A nanobody against cyclopentanol dehydrogenase

The surface of Rhodobacterales cyclopentanol dehydrogenase covered by this nanobody consisted mostly of helices and loops, with alanines and methionines lying near serines and arginines. The binder's CDR3 reached across it, while CDR1, CDR2 and framework residues met one helical stretch. All structures and outcomes here were computed, and none was measured in an assay.

Target sequence: MSARTRRGTMKEGEMKLAGKVVLVTGGGRGIGAAIVRRFAAEGATVAIADIDTRPAEALAADLAGSATGAVFAVSLDVTRSDNWERVIADIAAAHGGVDVLINNAGIYENLPLEEVSDDAWDRMMEVNAKGPFLGARAVMPVMRKRGGGAIVNVSSMAGITGSRASHYSSSKGAVRLLTKSVALLGAPLIRCNSVHPGMVETEMAKAAVAAPGAREQRVAAIPLGRFADPSEIASVVVFLASDEASFITGAEIPVDGGGALA

Starting binder: QVQLQESGGGVVGPGGSLRLACAFSGRNFGKYVVAWFRQTPGEERDFVAAINPRGDRTSYGDFVEGRFTITRDNAKNTVNLQMNFLKPEDTADYYCAALRPRGLYDDEEYWGQGTQVTVSS

Predicted structure:
Amino acid sequence: MSARTRRGTMKEGEMKLAGKVVLVTGGGRGIGAAIVRRFAAEGATVAIADIDTRPAEALAADLAGSATGAVFAVSLDVTRSDNWERVIADIAAAHGGVDVLINNAGIYENLPLEEVSDDAWDRMMEVNAKGPFLGARAVMPVMRKRGGGAIVNVSSMAGITGSRASHYSSSKGAVRLLTKSVALLGAPLIRCNSVHPGMVETEMAKAAVAAPGAREQRVAAIPLGRFADPSEIASVVVFLASDEASFITGAEIPVDGGGALA
Amino acid sequence: QVQLQESGGGVVGPGGSLRLACAFSGRNFGKYVVAWFRQTPGEERDFVAAINPRGDRTSYGDFVEGRFTITRDNAKNTVNLQMNFLKPEDTADYYCAALRPRGLYDDEEYWGQGTQVTVSS
Repeated sequence: MSARTRRGTMKEGEMKLAGKVVLVTGGGRGIGAAIVRRFAAEGATVAIADIDTRPAEALAADLAGSATGAVFAVSLDVTRSDNWERVIADIAAAHGGVDVLINNAGIYENLPLEEVSDDAWDRMMEVNAKGPFLGARAVMPVMRKRGGGAIVNVSSMAGITGSRASHYSSSKGAVRLLTKSVALLGAPLIRCNSVHPGMVETEMAKAAVAAPGAREQRVAAIPLGRFADPSEIASVVVFLASDEASFITGAEIPVDGGGALA
Repeated sequence: QVQLQESGGGVVGPGGSLRLACAFSGRNFGKYVVAWFRQTPGEERDFVAAINPRGDRTSYGDFVEGRFTITRDNAKNTVNLQMNFLKPEDTADYYCAALRPRGLYDDEEYWGQGTQVTVSS
């Protein structure tokens, strides 16, 4: 892929991911969509995986006029190993492999401990924890054949500090430790790191702080004085996936505006 | 267990001043964001002011217009709201609330019982 297909002159950093094939799960909305937009802006071919492809297709269409690499939707239920095998094989056949996997797909639920059913617990663990495991297992052989790769797992500060959402925080804690195992097993060819967002401006955040004063109260605890924009999470994800992070593996990176320190 | 008790409410004429206090009992006061809210009967609560755990950052509702100052004393486990240039519109029940943030939407809030402020015209 030629740099001459890019829009205008690059003033800050060159396209960091030109020629790379990136798979982003949960990429149709929220943080996932911001990640997709940022990888596309860096010259990558981006597969937007989601169980519901409609938002992913809309995003791909929105990016078609500006992206230098292909951007396309794929159907993927992250809890199913046969889905992972099909998606990885299809991407490898069409685009030569997978260089970057972003495990961003996840669900959130906040219930009192006594109200978390066995099914709710199992569902949370399947999507948020098993999904990234299945993804890593499916992608690592393909990455090795291409000479390397990077995996970034989107966890949460809840996976570090805990939260009142017991099954959610447990699932995100599992992701934190899975990251370290995959880093060890992937070395020297494959790096694996996790990012841990704090409060981010998403539709979920808007709902959670809709009550008068709720935003101001939560912002008061954040040293940087605001919620993150989803693009600020995406910037860290892209950096960790790029060759600029070549000596970073097994790391857990808070992106919380200093919230946990307050 | 965290408990909050407001004091300092009362009746004052327009343009007058009151100083509300919020006494915090429990562990780890220095880890809590403390905020003041107000409510008139039949209306939603309005945000008045908030102060971060260290006390070096504050925020205020738009209607405050520089008239109120929130401060905290972590040695005494108290938060104060100095209210100057009071208007009849400031008449309400005033509540303090404490939040120990972990940067999560599910962080629990603790509330005091409230103190009444009346600004008679």

Numbering ran sequentially along each chain, without an antibody scheme. Each mutant of the binder was compared with the reference, the best design up to that point.

1. L104D replaced a CDR3 leucine that rested against the target's Ala158 and Ser163. With this substitution, binding was predicted to go down. No reliable binding mode emerged, suggesting that the loop, as it then stood, accommodated the charge poorly.

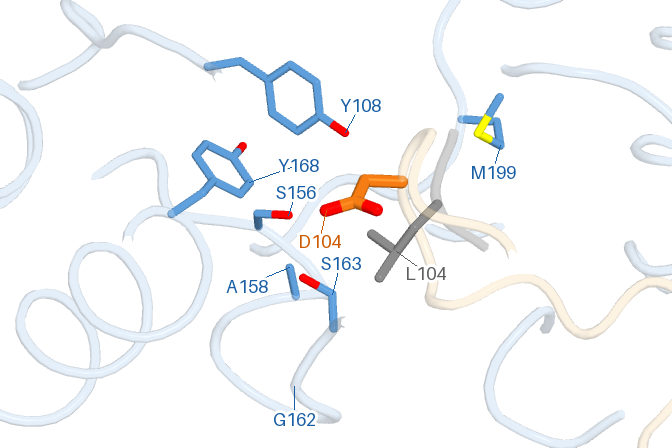
L104D near target Ser156, Ala158, Ser163 and Tyr168, with the old side chain gray, the new one orange and target residues blue. Throughout, dashed lines are the polar contacts of just the one model drawn; the text goes by what most predictions agree on, which may be fewer bonds.

2. P53E, L99Q and Y105V were combined. Pro53 in CDR2 had no consistent partner, Leu99 in CDR3 touched target Gln217 and Arg218, and Tyr105 lay against target Met199, Met204, Ala205 and Ala208. Judged against the reference, predicted binding was greatly diminished. The complex was uncertain, but valine was plausibly too small to cover the tyrosine's nonpolar patch.

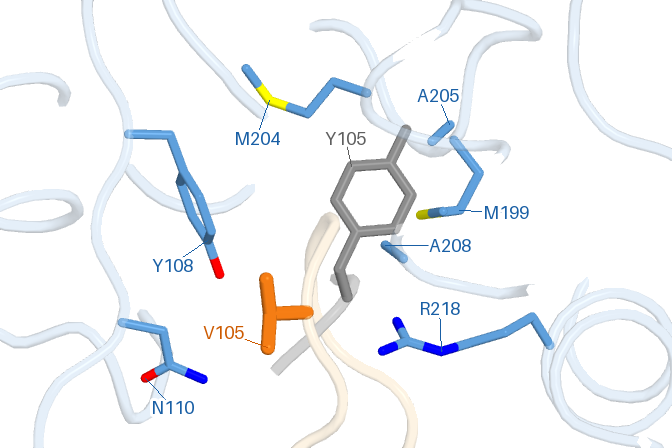
Y105V near target Met199, Met204, Ala205 and Ala208.

3. P101I altered a CDR3 proline in contact with target Ala221. It seemed to leave predicted affinity about where it was, and was not retained. Isoleucine touched both Ala221 and Arg218, and binder Asp107 gained a salt bridge to Arg218, but binder Leu104 left target Ala158. Gains and losses may have cancelled.

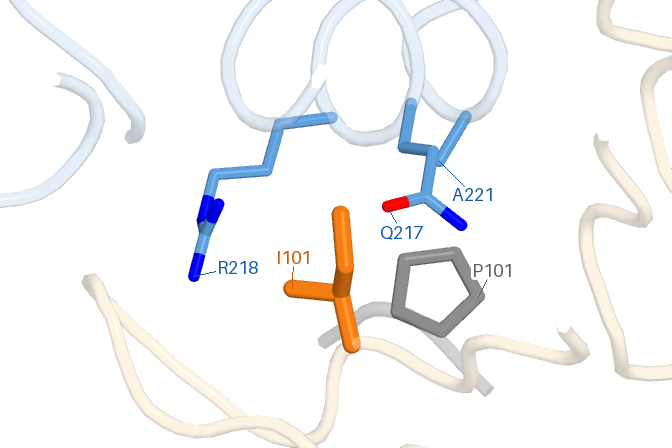
P101I near target Gln217, Arg218 and Ala221.

4. V33M, A98M and D106H came together. Val33 in CDR1 sat against target Gln217, Ala220 and Ala221, and Ala98 made no lasting contact. Asp106 in CDR3 hydrogen-bonded to target Ser163 and the backbone of Arg164 and Ala165. The result was a large predicted loss of affinity, with no dependable placement. Crowding by methionine or loss of the carboxylate could have been responsible.

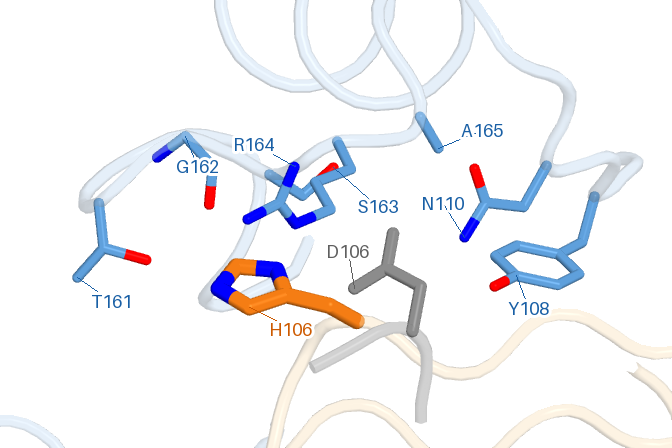
D106H near target Asn110, Ser163, Arg164 and Ala165.

5. N52R, A97R and E108L changed Asn52 in CDR2, which grazed target Ala220, Ala97, which grazed Gln217, and Glu108, which formed a salt bridge with Arg164. The mutant probably bound far worse in the model and could not be docked convincingly. Adding two cations and removing an anion may have suited this arginine-bearing surface poorly.

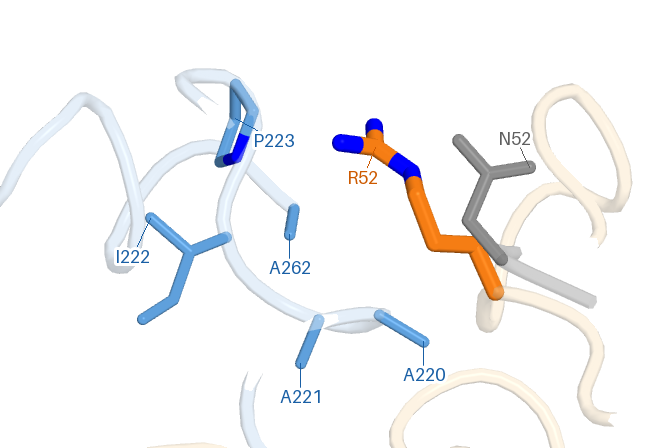
N52R near target Ala220, Ala221, Ile222 and Pro223.

6. N52R was next made alone, again replacing the asparagine beside target Ala220. Predicted binding went down sharply, and the complex was again uncertain. This substitution was therefore enough to account for the preceding loss, perhaps because arginine was too long for the space.

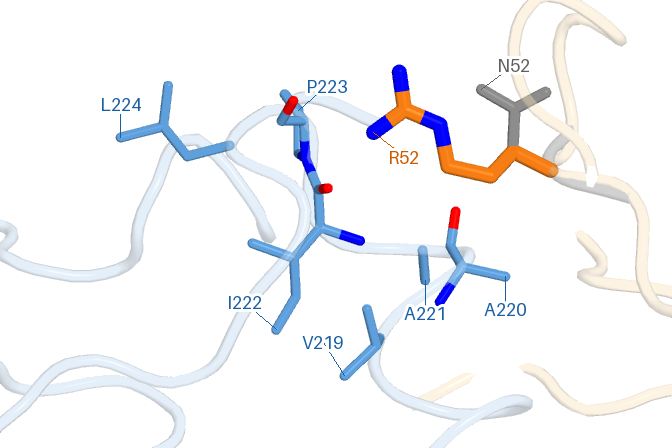
N52R laid onto the earlier design's pose, near target Ala220, Ala221 and Pro223.

7. R57F, L99N, R102W and D107Y were combined. Arg57 in CDR2 hydrogen-bonded to the target backbone at Ala220, Ile222 and Pro223, and Leu99 touched Gln217 and Arg218. Arg102 brushed target Thr161 to Ser163, and Asp107 brushed Arg218. Against the reference, the set conferred essentially no change in predicted binding and was dropped. Phe57 met Ala220, Asn99 kept Gln217, Trp102 met Arg164 and Tyr107 met Arg218. Aromatic packing may have offset the lost hydrogen bonds.

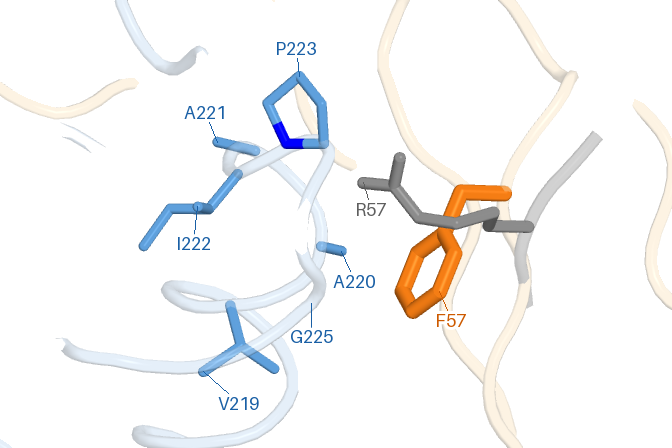
R57F near target Ala220, Ile222 and Pro223.

8. L99F, G103N and Y105H changed three CDR3 residues: the leucine on target Gln217 and Arg218, a glycine skimming Gly198 and Met199, and the tyrosine on the methionine and alanine patch. They appeared to leave predicted affinity much lower, with no trustworthy structure. Polar histidine may have suited that patch badly, or the other two side chains may have been too large.

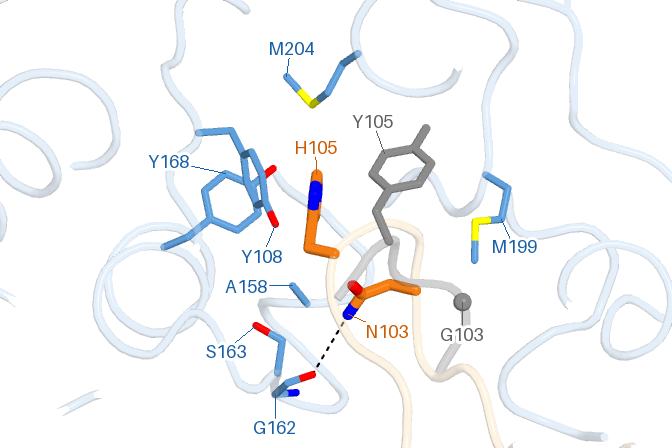
Y105H and G103N near target Tyr108, Ala158, Met199 and Met204.

9. L104V shortened the leucine lying against target Ala158 and Ser163. The result was a predicted gain in affinity, and the mutant became the reference. Val104 now touched target Gly198. Binder Asp106 gave up its hydrogen bond to Ser163 but formed a salt bridge with Arg164, and binder Tyr105 gained a backbone hydrogen bond to target Tyr108. The smaller side chain apparently let the loop settle differently.

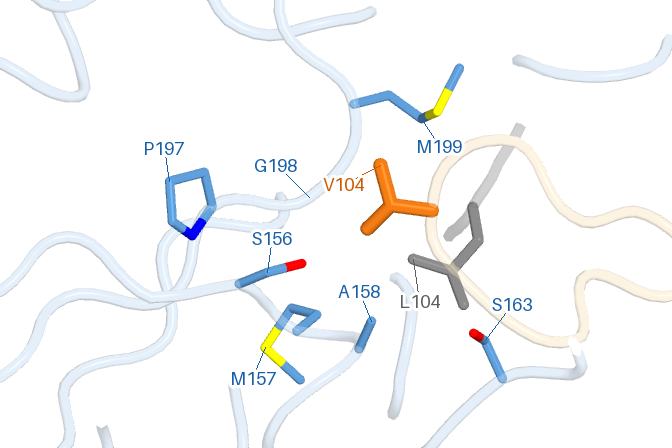
L104V near target Ala158, Ser163 and Gly198.

10. P101I, R102L, V104D and Y105F were made together. In the reference, Pro101 touched target Arg218 and Ala221, Arg102 touched Arg164, Val104 touched Gly198, and Tyr105 touched Tyr108, Met199, Met204 and Ala205. The mutant probably bound better in the model, and all four substitutions were carried forward. Asp104 hydrogen-bonded to target Ser156 and Tyr168, Ile101 reached Ile222, Leu102 met Ser163 and Arg164, and Phe105 kept most of the ring's packing. Aspartate had been unfavorable in the first mutant, so its altered neighbors may have helped it reach the two hydroxyls.

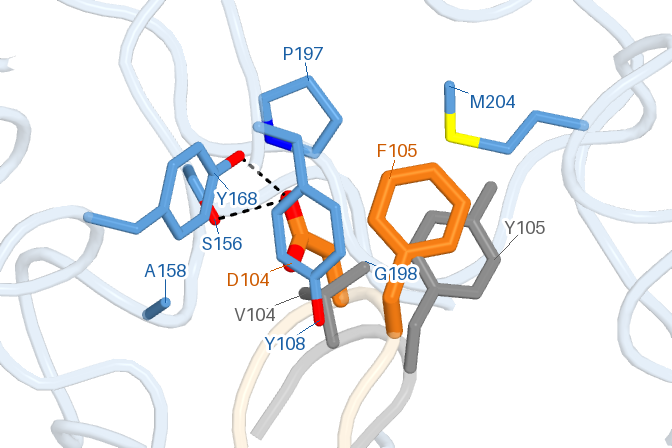
Y105F and V104D near target Tyr108, Ser156, Tyr168 and Met204.

11. R57I, G103D and D107N replaced the arginine bonded to the target backbone at Ala220 and Ile222, the glycine lightly touching Ala158, Thr161 and nearby residues, and the aspartate now paired with Arg218. With these substitutions, binding was expected to fall steeply. No credible complex was obtained. Lost polar bonds or crowding at position 103 were possible causes.

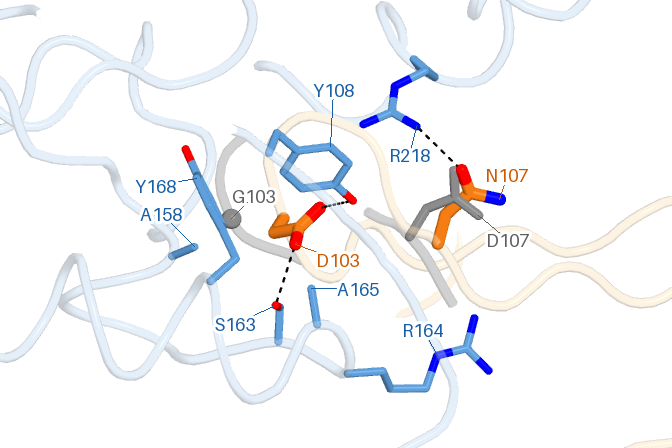
G103D and D107N near target Ala158, Arg164 and Arg218.

12. L99V, I101T and D104E altered Leu99 on target Gln217 and Arg218, Ile101 on Arg218, Ala221 and Ile222, and Asp104, bonded to Ser156 and Tyr168. Relative to the reference, predicted binding was much diminished. Glu104 kept both hydrogen bonds and Val99 kept Gln217, but Thr101 only grazed Arg218, and binder Arg57 lost its bonds to the target backbone. A weaker hold around Ala221 and Ile222 was a likely contributor.

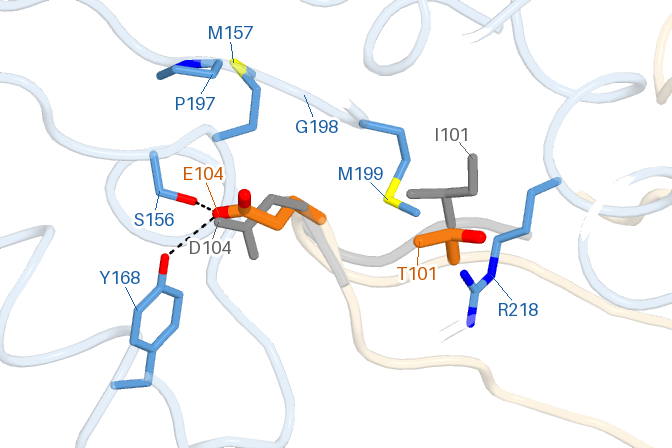
D104E and I101T near target Ser156, Tyr168 and Arg218.

13. L102R, G103Y and D104L changed the leucine on target Ser163 and Arg164, the lightly contacting glycine, and the aspartate bonded to Ser156 and Tyr168. They seemed to leave computed affinity far lower. Arg102 retained only Ser163, Tyr103 lay against target Tyr108, Tyr168 and Gly198, and Leu104 moved to Tyr108. The new ring appeared to take the aspartate's place without supplying its hydrogen bonds.

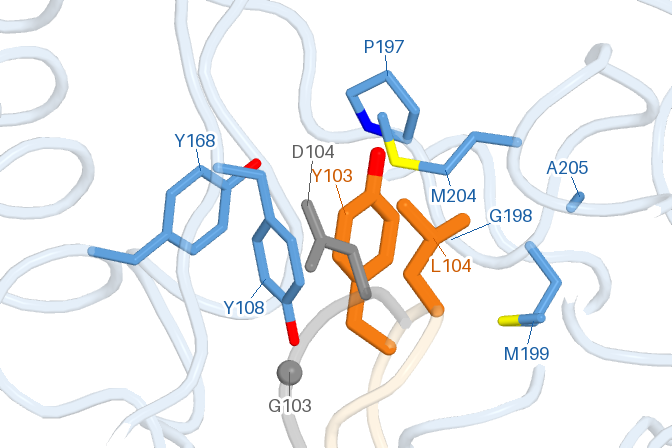
G103Y and D104L, with the old binder laid onto the new pose, near target Tyr108, Tyr168 and Gly198.

14. K31R, T58A and L99T replaced Lys31 in CDR1, which touched target Ala262, Thr58 in CDR2, which had no regular partner, and Leu99, on Gln217 and Arg218. The result was a predicted affinity gain, and this mutant became the reference. Arg31 still touched Ala262, Ala58 remained free, and Thr99 only brushed Gln217. Binder Phe105 gained a backbone hydrogen bond to Arg218, while Ile101 lost contact with it. These small shifts did not clearly explain the gain.

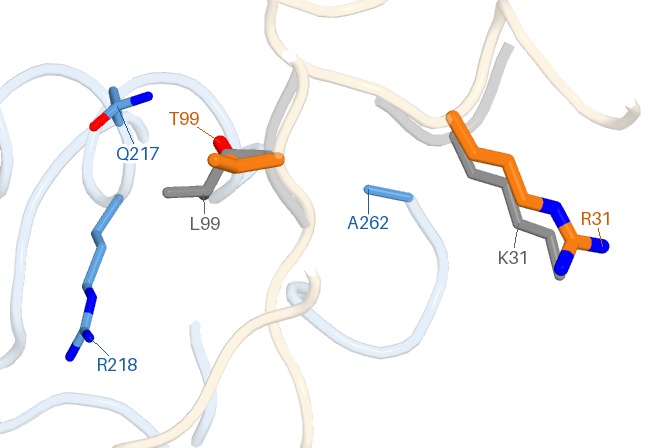
L99T and K31R near target Gln217, Arg218 and Ala262.

15. D104S, F105G and D106T altered the middle of CDR3. Asp104 bonded to target Ser156 and Tyr168, Phe105 rested on Tyr108, Met204 and Ala205, and Asp106 bonded to Asn110 and Arg164. By prediction, the mutant probably bound far worse. All three new residues made only glancing contact, and binder Leu102 left Ser163 and Arg164. Removing two carboxylates and a ring presumably left little to anchor the loop.

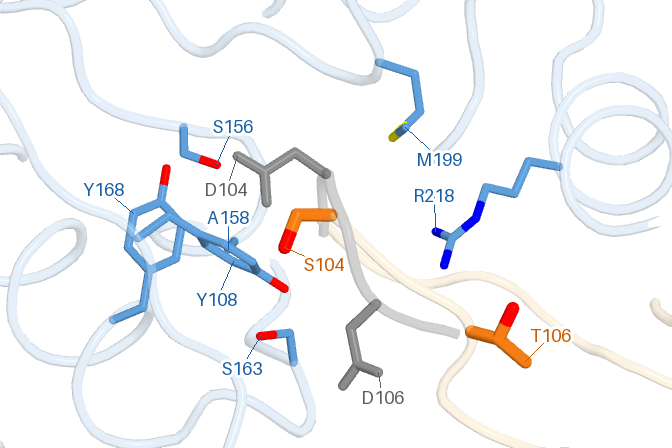
D104S and D106T near target Ser156, Ser163 and Tyr168.

16. G103Y, D104Y and F105W enlarged the glycine, whose backbone now bonded to target Thr161, the aspartate at Ser156 and Tyr168, and the phenylalanine on Tyr108, Met204 and Ala205. Predicted binding went down substantially. Tyr103 touched Ala158, Tyr104 exchanged the two hydroxyl partners for bonds to the Gly198 backbone and Arg218, and Trp105 traded Met204 for Ala208. Three large rings probably pushed the loop out of its earlier fit.

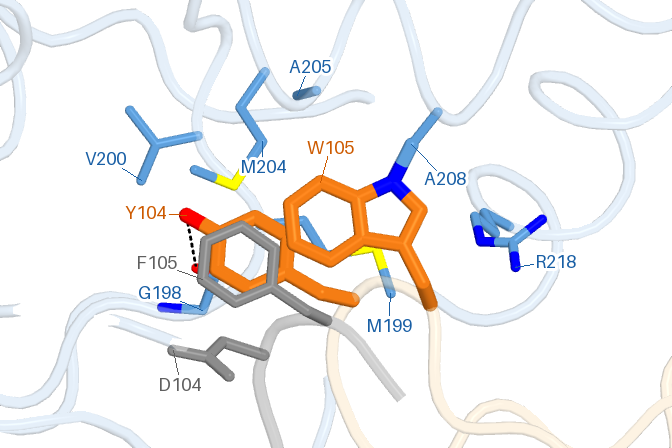
F105W and D104Y near target Gly198, Met199, Ala205 and Ala208.

The best design was mutant 14, which carried K31R, T58A, L99T, P101I, R102L, L104D and Y105F. It was predicted to bind far better than the starting nanobody, with a confidently modelled interface.

Final binder: QVQLQESGGGVVGPGGSLRLACAFSGRNFGRYVVAWFRQTPGEERDFVAAINPRGDRASYGDFVEGRFTITRDNAKNTVNLQMNFLKPEDTADYYCAATRILGDFDDEEYWGQGTQVTVSS

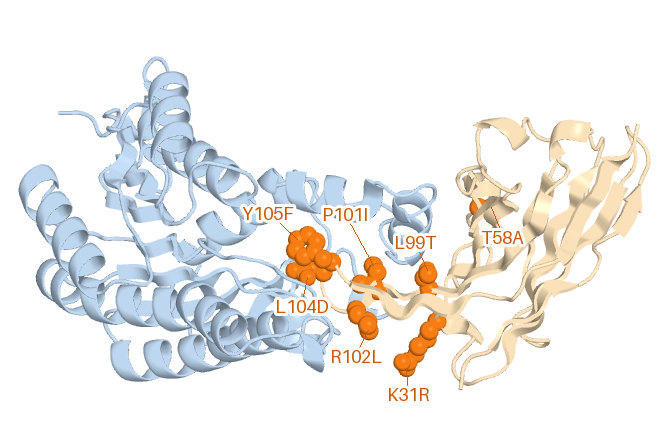
The final complex, with the target pale blue, the binder pale orange and side chains that differ from the start as orange spheres.

The predictions favored an interface carried by CDR3. In the final loop, this meant nonpolar side chains at 101, against target Ala221 and Ile222, and at 102, against Ser163 and Arg164. Glycine at 103 was followed by a short carboxylate at 104 for target Ser156 and Tyr168, and a six-membered aromatic ring at 105 for Tyr108, Met204 and Ala205. Aspartates at 106 and 107 paired with target Arg164 and Arg218. Binder Val33, Phe37, Phe47 and Arg57 supported the loop along the target's Gly213 to Ile222 stretch.

The predictions disfavored arginine at 52, and aspartate at 104 in the otherwise unchanged loop. Mutants that added a side chain at 103, replaced Asp106, or put anything but tyrosine or phenylalanine at 105 also fared poorly, although those substitutions were tested only in combinations.